Nanobody design against ORF9

The target was ORF9, or possibly one domain of it, with this sequence: MAKNRSKKAARFGAFAERAAFGRYGLEPDRDSWHDARDRDGRPWDVKACMLSRDSARFRLWADQHSRLRSEGGGYVFVGYLPRGSGIQVKQMRTVRAASITAEFYTAGNHAKGDQLKIPPRAVFVR

The starting nanobody, numbered sequentially along its chain, was: EVQLVESGGGLVQAGGSLRLSCVASGITIKKDTMAWYRQPPGNERDWVATIIMESTTYADSVKGRFTVSRDNAKNTLYLQMNSLEPEDTATYYCWDVEHRIWGQGTLVTVSS

The two are predicted to dock like this:
């Protein structure tokens, strides 16, 4: 019998997403390329990671990033820990896509899948 | 008809307490992400607190003084406000993220 780990991870991600929507007044958007829009119509995508994992990373996609940037949107980064059947949000911040430009477009150093992985420390400056 | 109705606002002296209620009708809020916002006179609407399932988060300005809870049997969200300060004066709104519904608001005035 398959374990419920993937189901639990999806549920935690959904909790993190909803916490971001509540925190920043974002309205869920059923568009497939981003998660929500703010009051001004700017698109936002929620990126969540579990902080207890040594390999914890946020994953960004180049084509989604380009669209977010062109529409004046960005990301909500959520760092969380499991708590009971839900989560405890530890850190959360918004970052405009335009402010993440140079470091994740290093073409020759990454797979042609056009993805970048960012450690939580690079987002949550203490 | 689907609506959220806040109540429990009023005039209170600094240091006092109030409990706000947000009663939902036409929807069930049990599994919903809910938030409290407030709009001080002449200012924009500010985030106060969010609840999703058993997790709560608070704005720094209210942390330790305000508590969000919900009563699923009454389909009601609460905001317990303690140690009120004049800066807490605002119209308080509840917000259901999934259904995209704001309440009409309830006015809280904290006098010195």
């Amino acid at each position: 019998m398959a374990k419920n780990r993937s189901k639990k991870a999806a549920r935690f991600g959904a909790f993190a997403e909803r916490a971001a929507f509540g925190r920043y007044g974002l309205e869920p958007d059923r568009d497939s390329w981003h998660d929500a829009r703010d009051r001004d119509g700017r698109p936002w995508d929620v990126k969540a990671c579990m902080l207890s994992r040594d390999s914890a990373r946020f994953r960004l996609w180049a084509d989604q990033h380009s669209r977010l940037r062109s529409e004046g949107g960005g990301y909500v980064f959520v760092g969380y820990l499991p708590r009971g059947s839900g989560i405890q949000v530890k850190q959360m911040r918004t970052v405009r896509a335009a402010s993440i430009t140079a470091e994740f477009y290093t073409a020759g150093n990454h797979a042609k899948g056009d993805q970048l992985k960012i450690p939580p420390r690079a987002v949550f400056v203490r | 008809e689907v609506q959220l109705v806040e109540s429990g606002g009023g005039l209170v002296q600094a240091g006092g307490s109030l409990r706000l209620s947000c009663v939902a009708s036409g929807i069930t809020i049990k599994k919903d992400t809910m938030a409290w916002y407030r709009q001080p006179p002449g200012n924009e609407r500010d985030w106060v607190a969010t609840i999703i399932m058993e997790s709560t988060t608070y704005a720094d300005s209210v942390k330790g003084r305000f508590t969000v809870s919900r009563d699923n049997a009454k389909n009601t969200l609460y905001l317990q406000m303690n140690s009120l300060e004049p800066e807490d004066t605002a119209t308080y709104y509840c917000w259901d993220v999934e259904h995209r519904i704001w309440g009409q608001g309830t006015l809280v005035t904290v006098s010195s």

Every structure and every change in binding described here came from computation, and none was measured.

Round 1. Ala35Asn + Glu54Ser + Val97Trp gave a predicted loss against the starting design, our first baseline. In the nanobody, Val97 of CDR3 had rested on the target's Phe21, Ala35 of CDR1 had grazed its Gly22, and Glu54 of CDR2 had no steady partner. The variant could not be placed on the target with confidence. The larger side chains at 35 and 97 may have crowded the target's helix, but no single swap could be blamed.

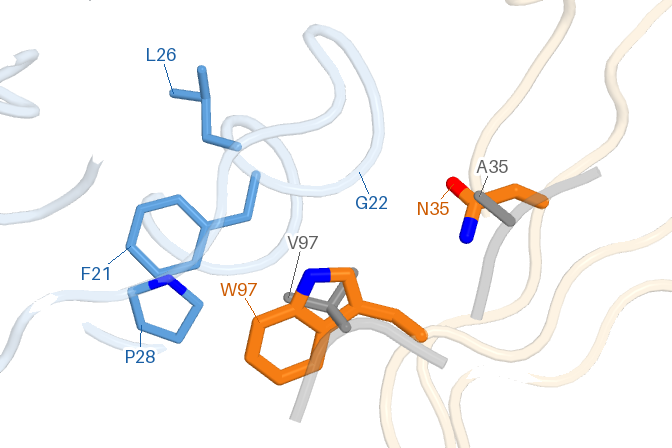
Val97Trp and Ala35Asn near the target's Phe21, Gly22, Leu26 and Pro28, with old side chains in gray, new ones in orange and target residues in blue. Dashes in these pictures mark polar contacts in a single prediction; only those that persist from model to model count as bonds in the text.

Round 2. With Thr33Gln in CDR1, computed binding went down. Thr33 had lain against the target's Arg18, whereas the glutamine variant had no reliable pose. Perhaps a short, branched side chain fitted beside the helix where a longer, more flexible one did not.

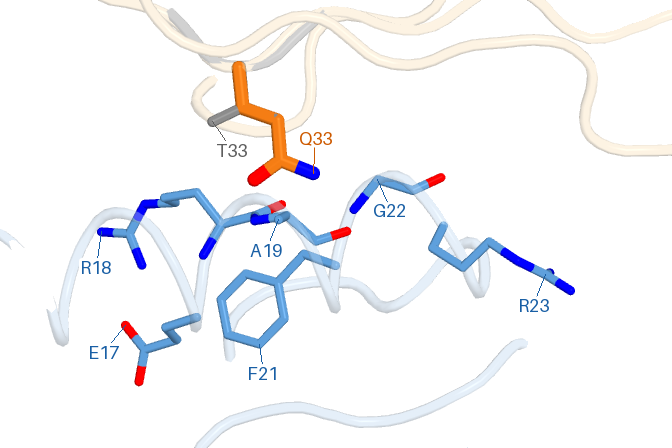
Thr33Gln, laid onto the earlier design's pose, beside the target's Arg18, Phe21 and Gly22.

Round 3. Glu98Asp in CDR3 brought a large predicted gain. Glu98 had formed a salt bridge with the target's Arg18; aspartate kept that bridge and also packed against the arginine. The nanobody's Val97 now reached Arg18 too, while its Met53 and Ser55 settled on the target's Gly86 and Gln88, respectively. Aspartate carries the same charge on a side chain one carbon shorter, which probably allowed a closer fit. This design became the baseline.

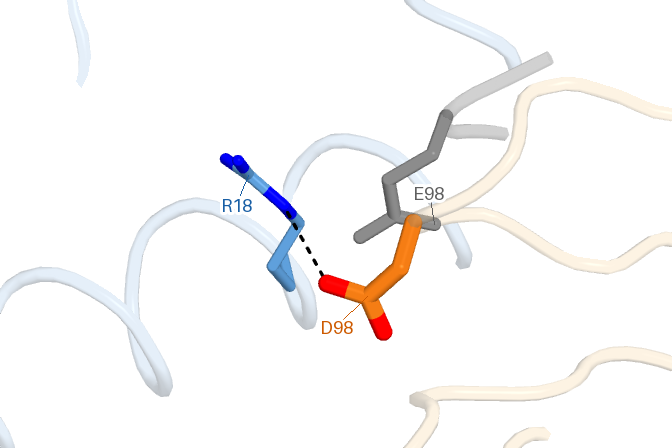
Glu98Asp beside the target's Arg18.

Round 4. Ala35His made the modelled interface deteriorate sharply. Where alanine had only brushed the target's Gly22, histidine pressed on it and hydrogen-bonded to the backbone of the target's Arg18. However, the framework residue Tyr37 lost its hydrogen bonds to the target backbone at Arg23 and Gly25, and the nanobody's Ile52 left the target's Ala19. The ring seemed to have made its own contacts at the expense of its neighbours, suggesting that position 35 needed to stay small.

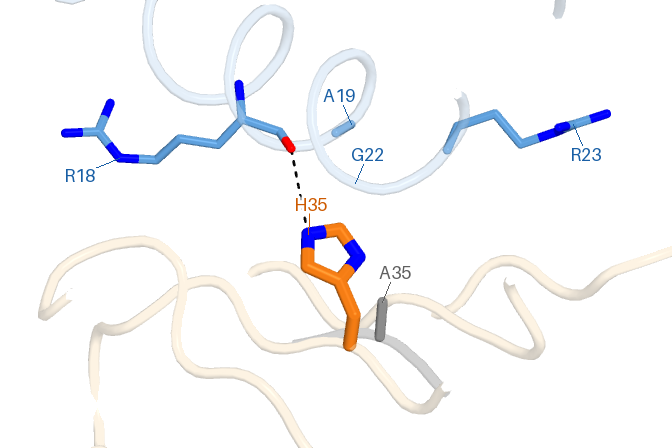
Ala35His among the target's Arg18, Ala19, Gly22 and Arg23.

Round 5. Predicted affinity fell steeply with Glu54Thr + Trp95Phe + Asp98Tyr. In the baseline, Glu54 had hydrogen-bonded to the target's Ser85, Trp95 of CDR3 had covered its Phe21, Gly22 and Gly25, and Asp98 had paired with its Arg18. No dependable pose emerged afterwards. The swaps removed acidic groups and shrank an aromatic surface all at once, so this round could not separate their effects.

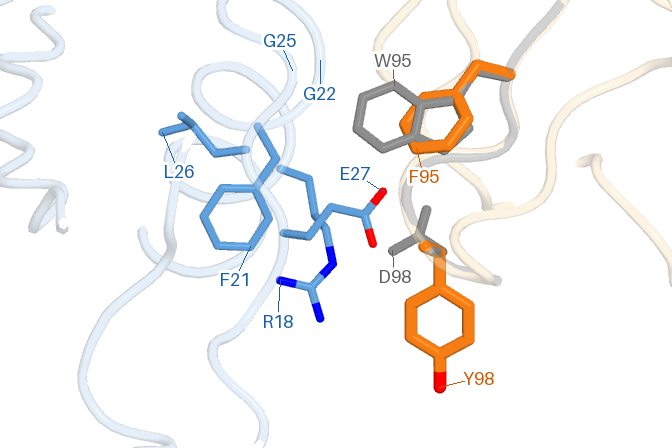
Trp95Phe and Asp98Tyr, laid onto the earlier design's pose, near the target's Arg18, Phe21, Gly22 and Gly25.

Round 6. Arg100Lys in CDR3 was predicted to be very damaging. Like the arginine, the lysine packed on the target's Pro28, and it even added a hydrogen bond to that residue's backbone, so the local contacts did not explain the result. Farther away, the nanobody's Ile52 traded the target's Ala19 for Arg18, Met53 and Ser55 came off the target's Gly86 and Gln88, and the nanobody's Arg45 approached the target's Arg39, a like charge. A shift of the whole nanobody may have been responsible.

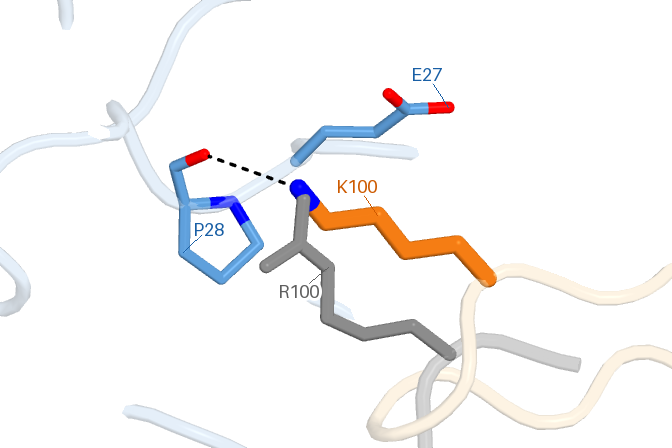
Arg100Lys next to the target's Glu27 and Pro28.

Round 7. Glu54His produced a large predicted loss. Glutamate had hydrogen-bonded to both the side chain and the backbone of the target's Ser85, while histidine merely skimmed Ser85 and Arg83. The neighbouring CDR2 residues Ile52, Met53 and Ser55 lost their respective packing on the target's Ala19, Gly86 and Gln88, and the nanobody's Arg45 again neared the target's Arg39. A bulky ring at 54 may have kept the loop from seating properly.

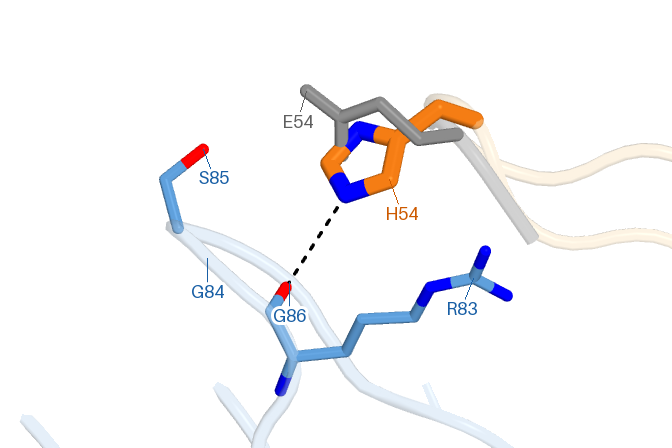
Glu54His beside the target's Arg83, Gly84, Ser85 and Gly86.

Round 8. When Trp95Phe was made alone, computed binding went far down. The tryptophan had spread across the target's Phe21, Gly22 and Gly25, and with phenylalanine the complex could not be modelled confidently. Glycines leave the backbone exposed, and a broad indole ring can lie flat on such a surface; a smaller ring probably covered too little. This swap could have sufficed for the loss in round 5, though that did not clear its companions.

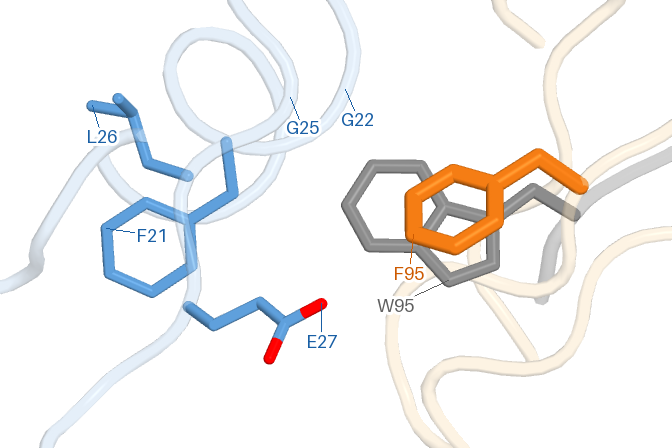
Trp95Phe near the target's Phe21, Gly22 and Gly25.

Round 9. Val97Ala caused a steep fall in predicted affinity. Valine had packed against both Arg18 and Phe21 on the target's helix, and the alanine variant found no convincing pose. Trimming the side chain to a methyl group presumably left a gap beside the phenyl ring and the arginine's hydrocarbon stem.

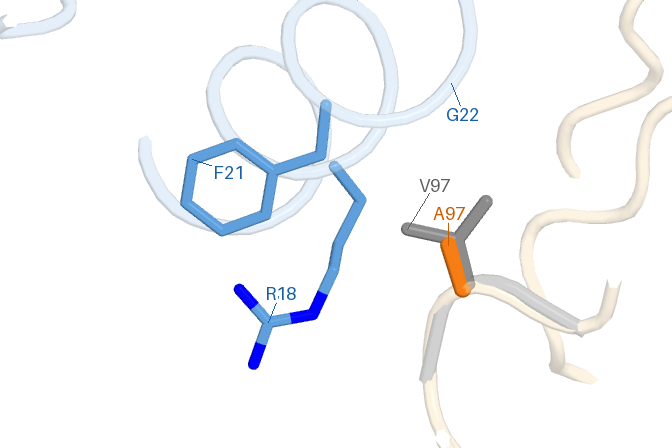
Val97Ala, laid onto the earlier design's pose, by the target's Arg18, Phe21 and Gly22.

Round 10. The modelled interface deteriorated greatly with Ile52Thr. Isoleucine had sat on the target's Phe15 and Ala19, but threonine made only glancing contact with Ala19. Beside it, Met53 lost the target's Phe15 and Gly86, and Ser55 no longer packed on the target's Gln88, although Glu54 picked up Gly86. A smaller side chain with a polar hydroxyl was probably a poor match for this hydrophobic patch.

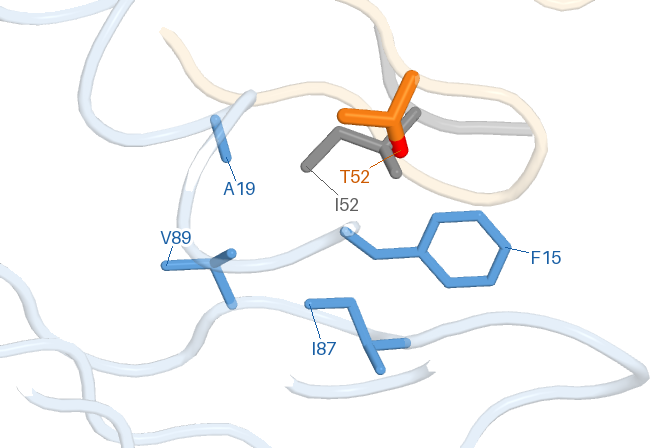
Ile52Thr facing the target's Phe15, Ala19, Ile87 and Val89.

Round 11. Ile52Leu + Ser55Thr + Thr56Ser, all in CDR2, led to a heavy predicted loss. Leucine kept the target's Phe15 but exchanged Ala19 for Arg18. Ser55 had hydrogen-bonded to the target's Ile87 backbone and to Gln88, whereas threonine packed on the target's Arg83 instead, and position 56 lost its faint touch on Gln88. The loop appeared to have slipped along the target's strand, though which swap moved it was unclear.

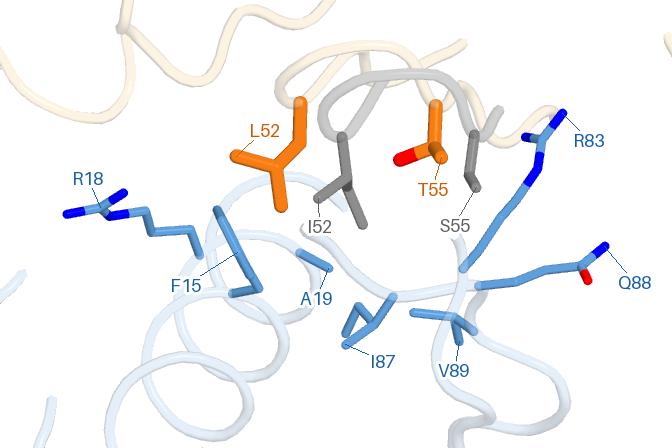
Ile52Leu and Ser55Thr with the target's Phe15, Arg18, Ala19, Arg83, Ile87 and Gln88.

Round 12. Asp98Trp was predicted to be severely damaging. Aspartate had offered the target's Arg18 both packing and a salt bridge, and the tryptophan variant had no trustworthy pose. Aromatic rings can stack on arginine, but the results at 98 suggested that this site preferred a compact negative charge.

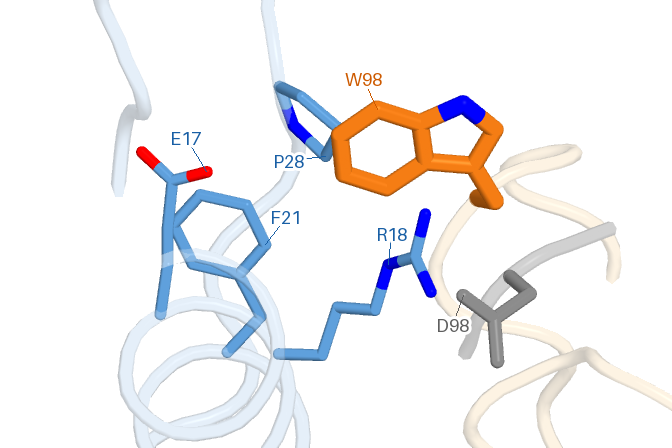
Asp98Trp near the target's Glu17, Arg18, Phe21 and Pro28.

Round 13. After Thr50Ser + Thr56Asp + Arg100Lys, computed binding went down a long way. Little changed locally: position 50 in CDR2 still grazed the target's Gly22 and Arg23, position 56 gave up only a marginal contact with its Gln88, and lysine still lay on its Pro28. Elsewhere, the nanobody's Met53, Ser55 and Val97 lost their packing on the target's Gly86, Gln88 and Arg18, respectively. Arg100Lys had already given a large predicted loss alone, so little could be learned about the other swaps.

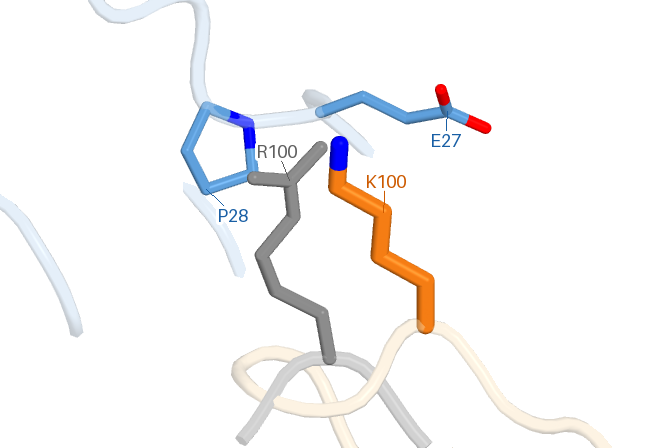
Arg100Lys beside the target's Glu27 and Pro28.

Round 14. Ser55Gly was predicted to be tolerated, with essentially no change, and the baseline stayed. Serine's hydrogen bonds to the target's Ile87 and Gln88 disappeared, leaving glycine in only light contact, and the nanobody's Val97 and Asp98 lost packing on the target's Arg18. In exchange, the backbone of the nanobody's Thr56 hydrogen-bonded to Gln88, and Thr57 packed on the target's Val89. The loop seemed able to hold this strand in another way.

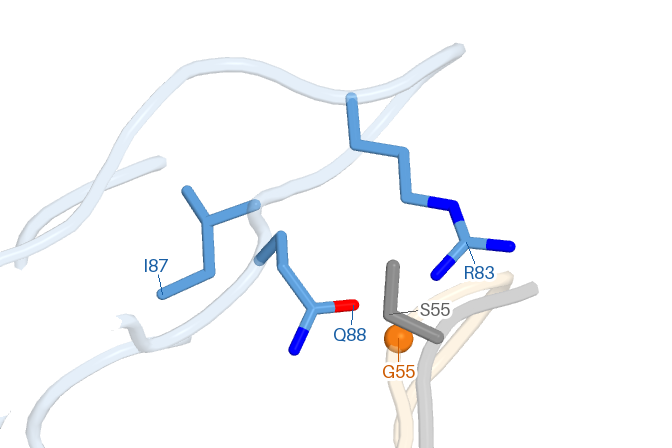
Ser55Gly alongside the target's Arg83, Ile87 and Gln88.

Round 15. Met53Glu left predicted affinity about level and was not kept. Methionine had packed on the target's Phe15, Ser85 and Gly86; glutamate retained Phe15 and formed a salt bridge with the target's Arg11. The nanobody's Lys31 and Thr33 gained hydrogen bonds to the target's Arg18, but Glu54 lost one to Ser85, and Trp95 came off the target's Phe21. The gains and losses apparently cancelled.

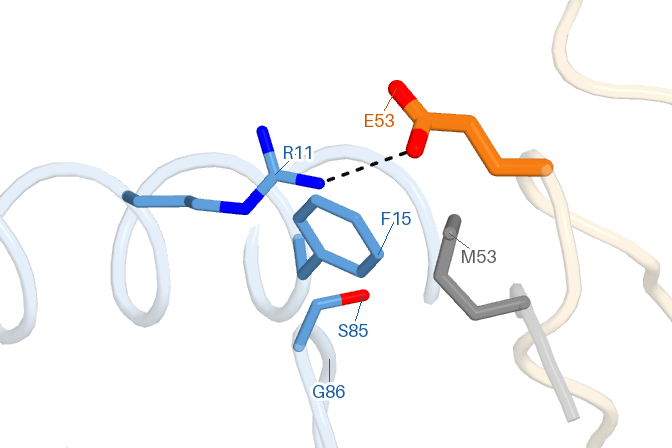
Met53Glu among the target's Arg11, Phe15, Ser85 and Gly86.

Round 16. With Glu54Gly, the modelled interface improved. The hydrogen bonds to the target's Ser85 were gone, but the glycine backbone bonded to the target's Arg83, and Met53 made a backbone-to-backbone hydrogen bond with the target's Ile87. The nanobody's Ile52 moved from Phe15 to Ile87, and its Arg100 reached the target's Trp33. Since histidine had also lost the Ser85 bonds, with the opposite outcome, room and flexibility probably mattered more here than those bonds did. This became the baseline, carrying Glu98Asp with it.

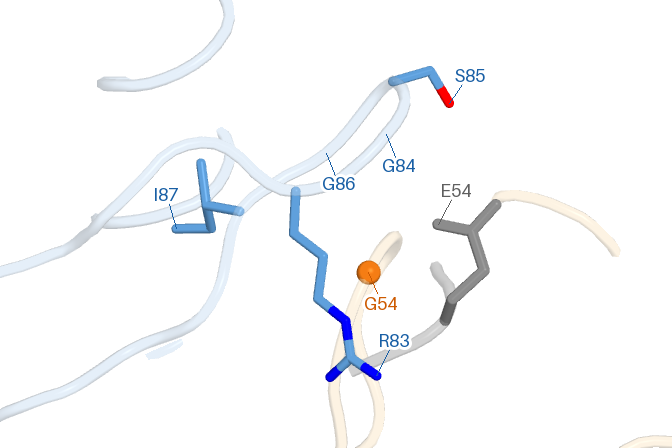
Glu54Gly by the target's Arg83, Ser85, Gly86 and Ile87.

Round 17. Ile52Val was a predicted loss. Isoleucine had spanned the target's Ala19 in the helix and Ile87 in the strand, whereas valine touched only the helix, at Phe15, Arg18 and Ala19. The nanobody's Met53 lost its backbone bond to Ile87, and Trp95 lifted from the target's Phe21 and Gly22. In this setting, the shorter side chain may have been unable to hold helix and strand at once.

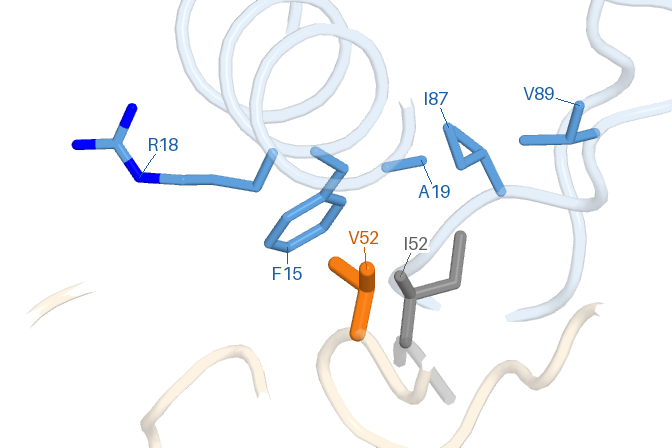
Ile52Val with the target's Phe15, Arg18, Ala19 and Ile87.

Round 18. Lys31Asp + Ile52Val + Thr57Leu raised predicted affinity. Lys31 in CDR1 had lacked a steady partner, and aspartate came into slight contact with the target's Arg11 and Phe15. Valine packed on the target's Phe15 and Ala19, while leucine in CDR2 packed on its Val89, which threonine had hardly reached. The nanobody's Thr50 also gained hydrogen bonds to the target backbone at Gly22 and Arg23. Because valine alone had done worse, the gain presumably depended on one or both of its companions, through hydrophobic contact at 57 or a more suitable charge at 31. All three swaps entered the baseline.

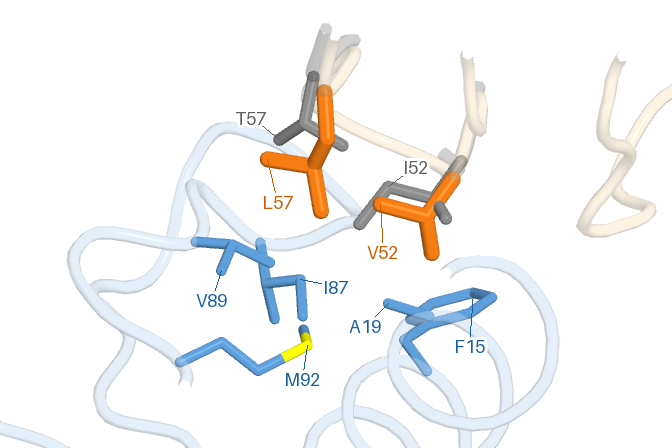
Ile52Val and Thr57Leu near the target's Phe15, Ala19, Ile87, Val89 and Met92.

Round 19. Met53Tyr sent computed binding down. Methionine had packed on the target's Phe15 and Gly86 and paired its backbone with that of Ile87. Tyrosine kept Phe15 and hydrogen-bonded to the target's Arg11 and Ser85, but lost Gly86 and the backbone pairing. The nanobody's Thr50 also lost its bond to the target's Arg23, and Val97 left the target's Arg18. A rigid ring may have fitted less easily than flexible methionine or glutamate.

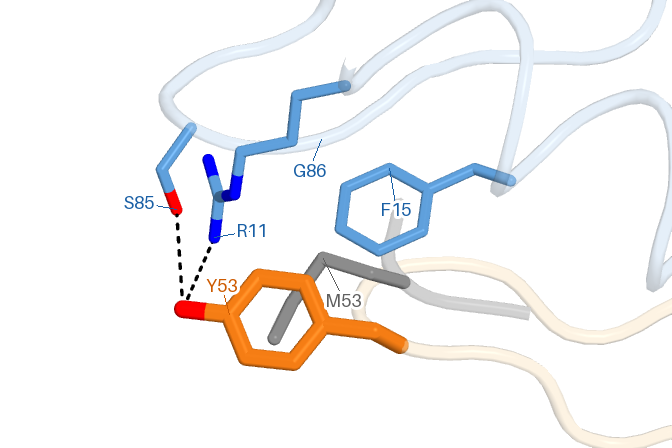
Met53Tyr beside the target's Arg11, Phe15, Ser85 and Gly86.

The best design overall was the baseline from round 18, carrying Lys31Asp + Ile52Val + Glu54Gly + Thr57Leu + Glu98Asp. Its interface was modelled with confidence, and its predicted binding was far above that of the start. Its sequence was: EVQLVESGGGLVQAGGSLRLSCVASGITIKDDTMAWYRQPPGNERDWVATIVMGSTLYADSVKGRFTVSRDNAKNTLYLQMNSLEPEDTATYYCWDVDHRIWGQGTLVTVSS

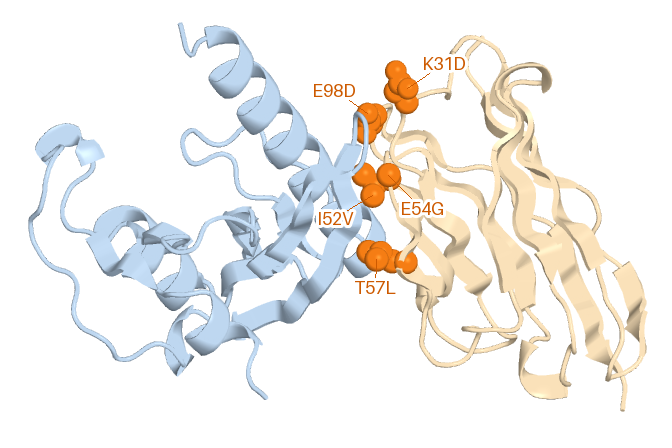
The whole final complex, with the target in pale blue, the nanobody in pale orange and side chains that differ from the start as orange spheres.

What, then, did this target want? Along its helix, the predictions favored a short acid at nanobody position 98 and a compact threonine at 33, both against the target's Arg18. They favored valine at 97 against the target's Phe21, and a broad tryptophan at 95 over Phe21, Gly22 and Gly25. The nanobody's Tyr37 and Thr50 supplied hydrogen bonds to the target backbone here, with a small alanine at 35 leaving them room. Around the edges, its Trp47 lay on the target's Arg23, Glu44 paired with the target's Arg39, and Arg100 rested on the target's Pro28.

In CDR2, the predictions favored a branched hydrophobic residue at 52 against the target's Phe15 and Ala19, a flexible side chain at 53, and glycine at 54, so that the loop's backbone could meet the target's strand at Ile87. Serine or glycine served at 55. Leucine at 57, on the target's Val89, and aspartate at 31 were supported only as part of a combination with valine at 52.

The predictions argued against rings at 35, 53, 54 and 98, a longer side chain at 33, smaller ones at 95 and 97, polar threonine at 52, and lysine at 100. They also argued against adding a hydrogen bond at the cost of the surrounding fit on helix and strand.